The starting design is a 126-residue nanobody set against an MmcQ/YjbR family DNA-binding protein from Coriobacteriia. Every structure and outcome here is a computed prediction, not a laboratory measurement.

Target: MTRDELLALVADRYQTTPEHLWERWPGYAVLRNTSNQKWYGVVMDVPAGRLGLEDAAPDERVDILNVKVDPDDSLVLRLSQDILPAYHMSRRNWVSVRLARVPGELVGELIETSRRLTA

Starting design: AVQLQASGGGFVQPGGSLRLSCAASGFILGLETMGWFRQAPGKEREFVSAINWDDGSTYYADSVKGRFTISRDNSKNTVYLQMNSLRAEDTATYYCARSLFTSSPAVIEAGLYPVWGQGTQVTVSS

Structure prediction before any mutation:
């Protein structure tokens, strides 16, 4: 799933408008639950080397989506090579999804779960 | 918009104590970390301490460990920095800030804090 497809999905399903809070990281965007103002996702472009990825150049920017997960599911989800320990957030409660590598159906399910957990 | 108000600065002798507070007002953006940074004249802004709002985890710069204690009062949406055993090198303007990020590398990075309060001056002098 591409970044643009993700942003279109959350706009259509949840009326989410991405919020860009960081001038130095213009690719960072917050996905906020409109009913309670809590975030349910953070989209980031991160150098592959910072993620420990071996299938990309270290300076190549990779799009990730951070989503909240049930802690009991975190380790099982991370058995996939494309679901990573959360970047910048608690690895117990969050995972980083490598957007380009994960099917859109799974991304949609992970987003739906994250919204329920942040409701 | 979220606004942060830092207070509690002042003049104190070496070995003395001060308690800073940072109160948040306005819309809460769902920010998970409150951090304290400081800046002495002619120096870069540096990390002092942070607290994760969700699980209460605390972080301290090495220069303040054992002397400073960060705490929170959820009922007042306020974070406190208790500063004990103050030294001349603790003299600075102290700022509070809030961020979404909760990991150790992110909580020490000032650039990853999108929301900042006005500073409060701490002066440690005999």
């Amino acid at each position: 799933m591409t970044r643009d497809e993700l942003l279109a999905l959350v706009a259509d399903r949840y009326q989410t408008t991405p919020e860009h809070l960081w001038e130095r990281w213009p690719g960072y965007a917050v996905l906020r639950n409109t009913s309670n103002q809590k975030w349910y996702g953070v989209v980031m472009d991160v150098p592959a080397g910072r993620l420990g990825l071996e299938d990309a150049a270290p300076d190549e920017r990779v799009d990730i989506l951070n989503v909240k997960v049930d802690p009991d599911d975190s380790l099982v989800l991370r058995l996939s090579q494309d679901i990573l320990p959360a970047y910048h957030m608690s690895r117990r409660n969050w995972v980083s999804v490598r957007l380009a590598r994960v099917p859109g159906e799974l991304v949609g399910e992970l987003i739906e779960t994250s919204r329920r957990l942040t409701a | 918009a979220v606004q942060l108000q830092a207070s509690g600065g002042g003049f104190v002798q070496p070995g003395g104590s001060l308690r800073l507070s940072c109160a948040a007002s306005g819309f809460i953006l769902g920010l998970e970390t409150m951090g304290w940074f400081r800046q002495a004249p002619g120096k870069e802004r540096e990390f002092v301490s942070a607290i994760n709002w969700d699980d209460g985890s605390t972080y301290y710069a090495d220069s303040v460990k054992g002397r400073f204690t960060i705490s929170r009062d959820n009922s007042k949406n306020t974070v406190y920095l208790q500063m004990n055993s103050l030294r001349a090198e603790d003299t600075a303007t102290y700022y509070c800030a809030r961020s979404l990020f909760t990991s150790s590398p992110a909580v020490i990075e000032a650039g990853l804090y999108p929301v900042w309060g006005q500073g409060t001056q701490v002066t440690v002098s005999s």

Numbering runs sequentially along each chain, without an antibody scheme. The binder sits on its third binding loop, CDR3. Its Phe101 nestles among target Trp22, Tyr28, Val42, Met44, His88 and Met89, while its Thr102 and Ser103 hydrogen-bond, backbone to backbone, with target His88. Binder Leu100 rests on target Trp39, Leu112 on target Trp22 and Trp25, and Pro114 on target Leu21 and Trp22.

## Trial 1: CDR3

We begin with L100I/F101N/E109D/G111S, and the prediction is much weaker binding than the start. No reliable pose emerges. Replacing binder Phe101 with a small polar asparagine plausibly empties a largely hydrophobic pocket, though any of the four substitutions may contribute.

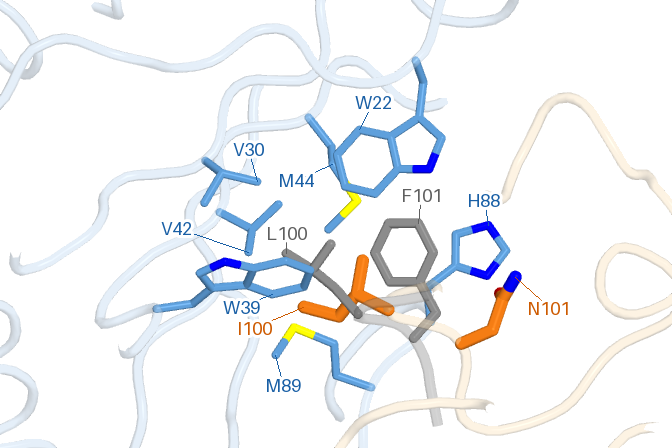
F101N and L100I near target Trp22, Trp39 and Met89, with old side chains gray, new ones orange and target residues blue. The close-ups each come from a single predicted structure, whose polar contacts are dashed; the text follows the consensus of the predictions, so the two can differ.

## Trial 2: CDR1 and CDR3

Predicted binding after L29H/Y113I is far worse than that of the current lead, still the starting design. Binder Leu29 and Tyr113 only graze target Trp39 and Trp22, respectively, so their contacts do not explain why the variant cannot be placed with confidence.

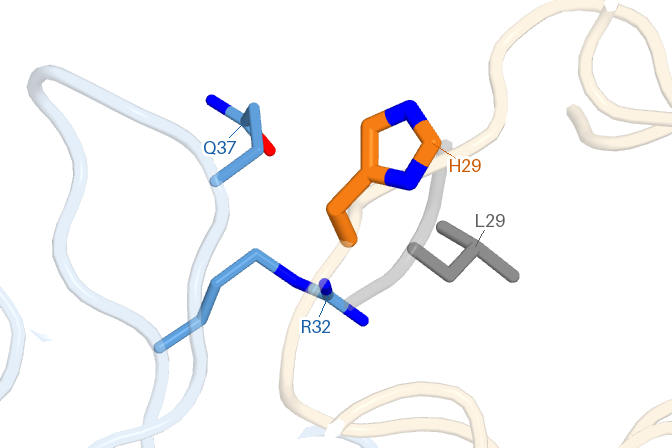
L29H, overlaid on the earlier pose, near target Arg32 and Gln37.

## Trial 3: CDR3

Here L100F/Y113D is examined, and modelled binding is greatly diminished. The pose becomes uncertain. Phenylalanine may fit poorly where binder Leu100 meets target Trp39, or the binder may need Tyr113, now replaced in two poor variants, to support its loop.

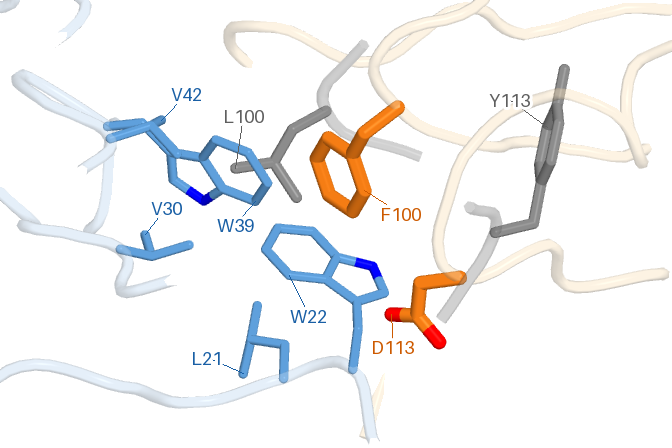
L100F and Y113D near target Leu21, Trp22 and Trp39.

## Trial 4: CDR1 and CDR3

G30W/L112D is estimated to weaken binding sharply, leaving no dependable pose. Binder Gly30 only brushes target Trp39, but Leu112 lies against target Trp22 and Trp25. A charged aspartate is probably costly to bury against those rings, although its effect is not isolated.

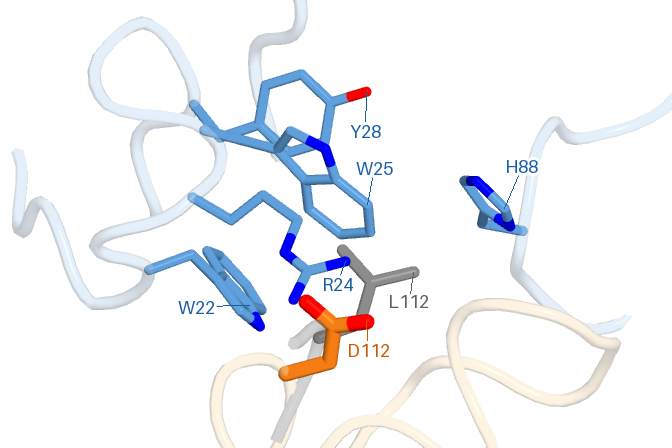
L112D near target Trp22, Trp25 and Tyr28.

## Trial 5: CDR1 and CDR3

After L29R/S103K, the binder is expected to lose affinity relative to the current lead. Its placement is unresolved. Binder Leu29 is peripheral, whereas Ser103 sits directly against target His88, where a long lysine may be awkward. Either new positive charge could also matter.

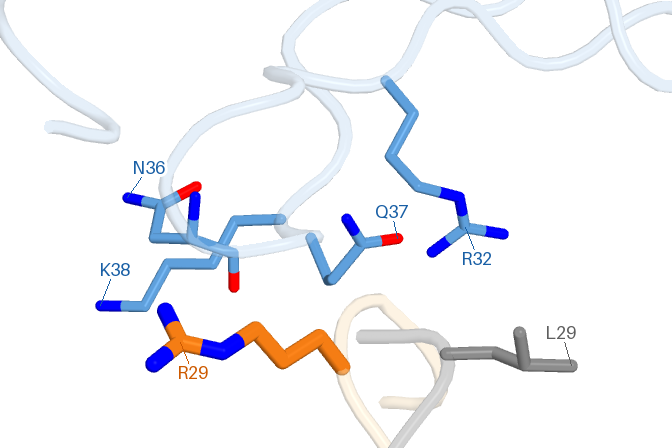
L29R, overlaid on the earlier pose, near target Arg32, Gln37 and Lys38.

## Trial 6: CDR1

Next comes G30L, and the prediction is stronger binding. Where binder Gly30 hardly reaches target Trp39, leucine packs against target Lys38, probably using the hydrocarbon stretch of the lysine side chain. This variant becomes the current lead.

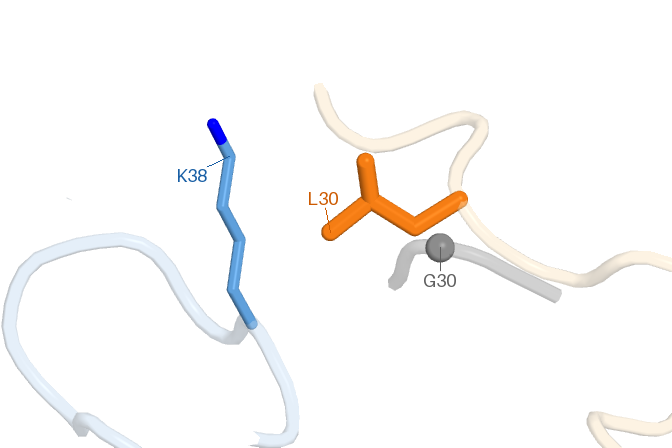
G30L beside target Lys38, with the old binder overlaid on the new pose.

## Trial 7: CDR1 and CDR3

Computed binding after L30G/M34S/T102S/E109R is worse than that of the current lead. The binder gives up Leu30's contact with target Lys38, though its Leu29 steps in. Binder Glu109's salt bridge to target Arg24 also goes, and the new arginine lies near positively charged target Arg50. Binder Ser102 keeps the backbone bond to target His88, and position 34 stays off the interface. No single cause can be assigned.

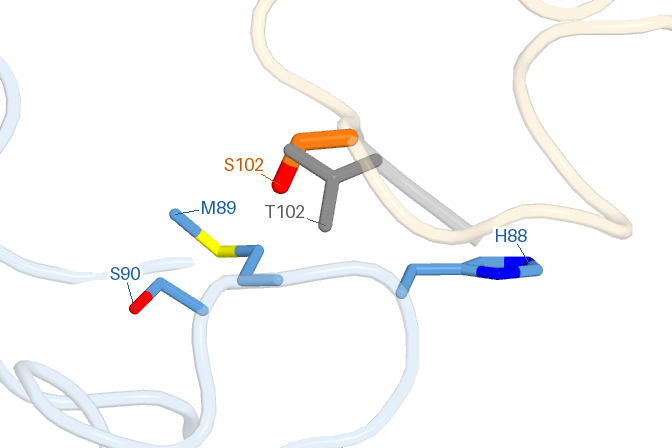
T102S beside target His88, Met89 and Ser90.

## Trial 8: CDR1 and CDR3

Here I28T/L30G/T102S/S103D is examined, and predicted binding is essentially unaffected. Binder position 30 again lets go of target Lys38, while Asp103 adds a hydrogen bond to the backbone of target His88, so loss and gain may cancel. Binder position 28 makes no lasting contact either way. The current lead stands.

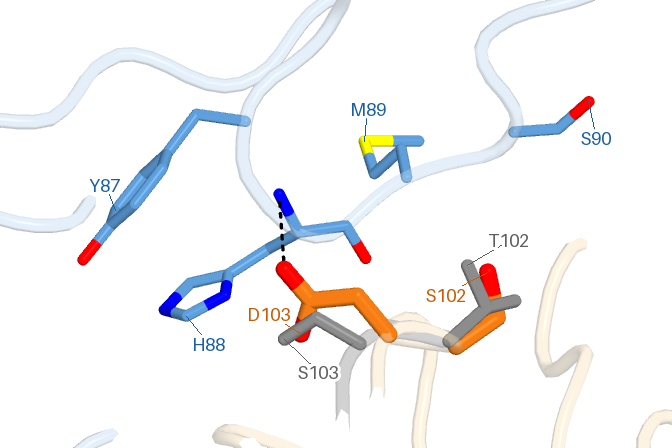
T102S and S103D beside target Tyr87, His88, Met89 and Ser90.

## Trial 9: CDR3

L112I alone is estimated to reduce binding severely. Binder Leu112 fits against target Trp22, Trp25 and Tyr28, and its backbone hydrogen-bonds to that same Trp22. Isoleucine yields no trustworthy pose. It is similarly hydrophobic but branches nearer the backbone, which suggests that this site is selective about shape.

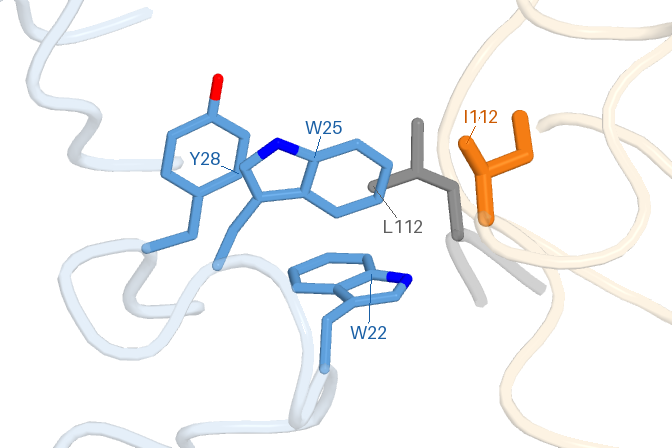
L112I among target Trp22, Trp25 and Tyr28.

## Trial 10: CDR1 and CDR3

After L30N/L31G/T102S/E109R, expected affinity is level with the current lead, which is retained. Binder Asn30 still meets target Lys38, but Leu31's contact with target Trp39, the salt bridge to target Arg24 and a hydrogen bond to target His88 disappear. Gains may compensate: binder Ser102 bonds to the backbone of target Ser90, Leu100 reaches target Val42, and Pro114 meets target Trp22.

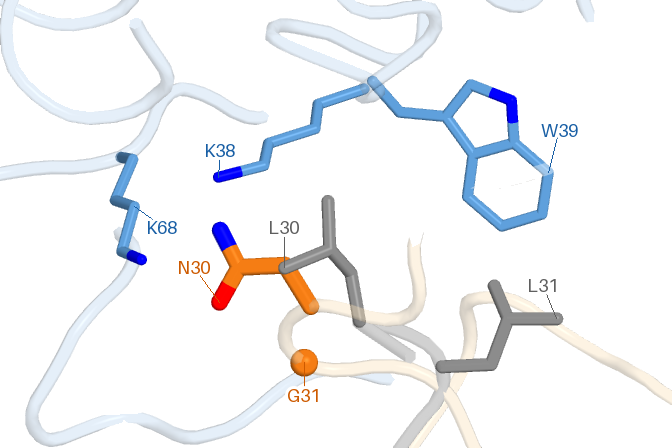
L30N and L31G near target Lys38, Trp39 and Lys68.

## Trial 11: CDR1 and CDR3

For L31V/F101Y/T102P/A106P, the prediction is much weaker binding, with no settled pose. Tyrosine brings a hydroxyl to binder Phe101's largely nonpolar pocket, and proline at 102 removes a backbone hydrogen-bond donor where the binder pairs with target His88. Both are plausible causes, but neither is tested alone.

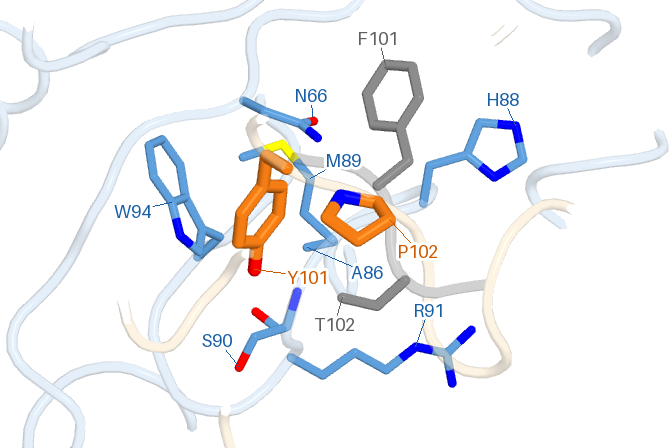
F101Y and T102P, overlaid on the earlier pose, near target His88, Met89 and Ser90.

## Trial 12: CDR1

Modelled binding after L31F is on par with that of the current lead. Leucine and phenylalanine both lean on target Trp39, so the aromatic ring appears to add nothing. The substitution is not kept.

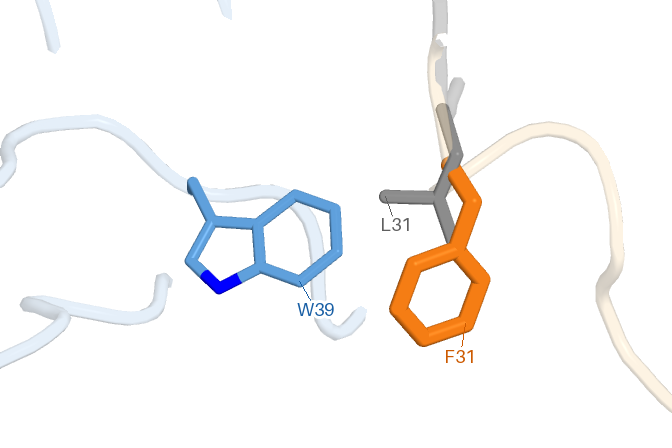
L31F beside target Trp39.

## Trial 13: CDR3

Here L100P/P105E is examined, and predicted binding is enhanced. Binder Pro100 keeps the contact with target Trp39 and trades target Met89 for Trp22. Binder Glu105 reaches target His88, which Pro105 does not, and Thr102 gains another hydrogen bond to that histidine's backbone. Relocating a rigid proline may shape the loop more suitably. Both substitutions enter the current lead.

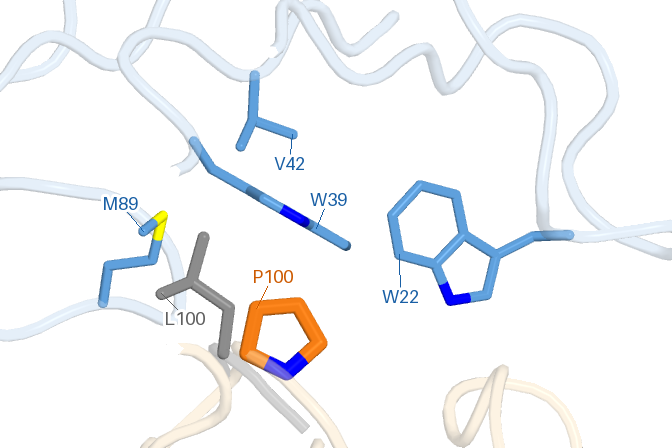
L100P near target Trp22, Trp39, Val42 and Met89.

## Trial 14: CDR1 and CDR3

L29F/P114E is estimated to diminish binding. Binder Phe29 picks up target Lys38, but Glu114 abandons proline's contacts with target Leu21 and Trp22, a hydrophobic patch probably ill suited to charge. Binder Leu31 also leaves target Trp39, Phe101 leaves target Val42, and Thr102 loses its extra hydrogen bond.

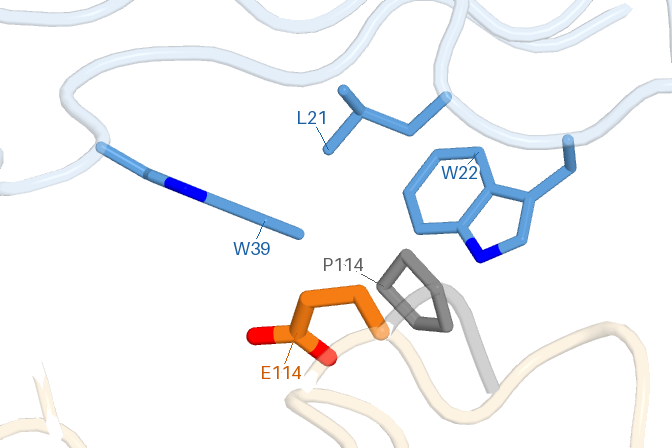
P114E near target Leu21, Trp22 and Trp39.

## Trial 15: CDR3

After T102S/G111E, affinity is expected to roughly match the current lead, which stays. Unlike glycine, binder Glu111 lies against target Trp25 and forms a salt bridge with target Arg24, but binder Glu109 loses its own bridge to that arginine. Hydrogen bonds to target Ser90 and Trp94 appear as some contacts with target His88 vanish. The exchanges seem to balance.

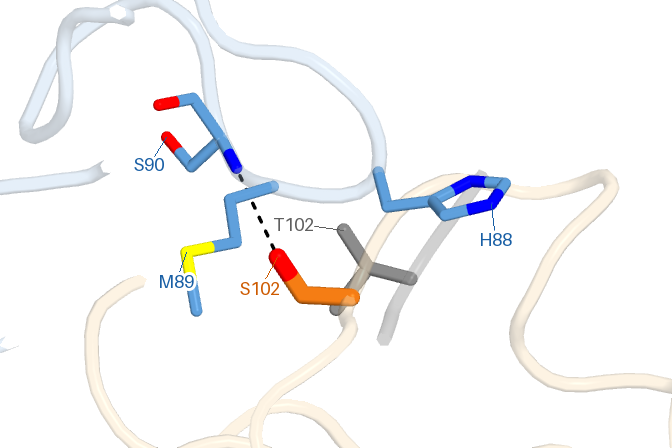
T102S with target His88, Met89 and Ser90.

## Trial 16: CDR1 and CDR3

Turning to M34V/T102S/E109R/G111E, the prediction is stronger binding. The pose shifts: binder Asp54 forms a salt bridge with target Lys68, and Leu31 gains target Lys38 and Thr118. Binder Glu111 rests on target Trp25 and Ser102 bonds to target Ser90, while Glu105 leaves target His88 and Leu112 stops packing against target Trp22.

Comparison with trial 15 points to M34V, E109R or both, in this setting. Their own contacts do not explain the gain, since binder Val34 has no stable target partner and Arg109 swaps a salt bridge for proximity to target Arg50. They may act through the shift. All four substitutions enter the current lead.

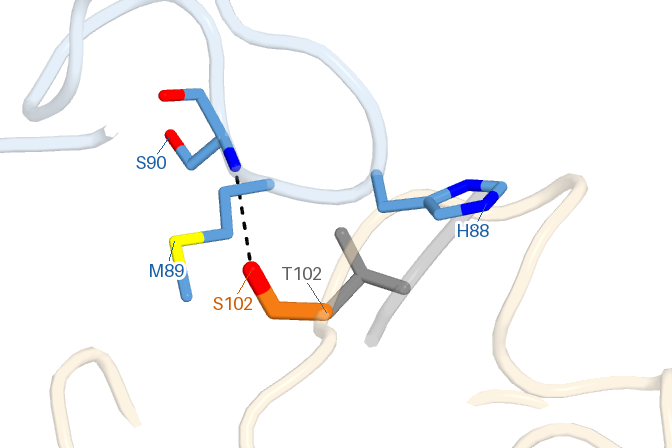
T102S near target His88, Met89 and Ser90.

## Trial 17: CDR2 and CDR3

Predicted binding after D54N/F101S/S103D/L112H is far worse than that of the current lead, and no convincing pose remains. The binder loses the charge that pairs with target Lys68, and its Phe101 and Leu112 both become polar. Those changes are likelier causes than S103D, which is tolerated within trial 8.

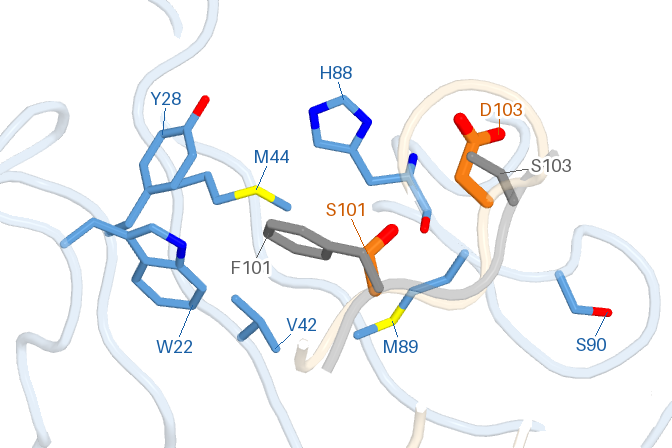
F101S and S103D, overlaid on the earlier pose, near target Trp22, Tyr28, His88 and Met89.

## What the target wants

The best design comes from trial 16 and carries G30L/M34V/L100P/T102S/P105E/E109R/G111E. It is predicted to bind far better than the start, with moderate confidence in the modelled interface.

Final design: AVQLQASGGGFVQPGGSLRLSCAASGFILLLETVGWFRQAPGKEREFVSAINWDDGSTYYADSVKGRFTISRDNSKNTVYLQMNSLRAEDTATYYCARSPFSSSEAVIRAELYPVWGQGTQVTVSS

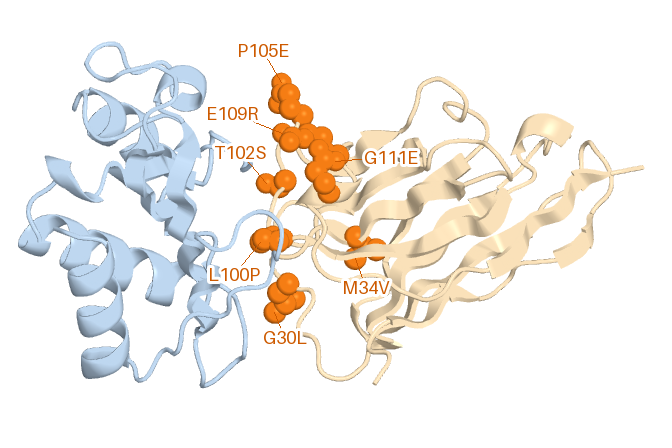
The final complex, with the target pale blue, the binder pale orange and side chains that differ from the start as orange spheres.

The predictions favor a hydrophobic CDR3 core: binder Phe101 in the target's aromatic and methionine-lined pocket, Leu112 against target Trp25, and prolines at 100 and 114 against target Trp22. Small polar residues suit binder positions 102 and 103, whose backbones pair with target His88. Around this core, the favored design sets Leu30 and the more tolerant position 31 against target Lys38, and Asp54 opposite target Lys68.

The clearest substitution to avoid is L112I, the only one predicted to harm binding when tried alone. On the weaker evidence of combined substitutions, the predictions also disfavor replacing binder Phe101 or Tyr113, polar or charged residues at 112 and 114, proline at 102 and lysine at 103.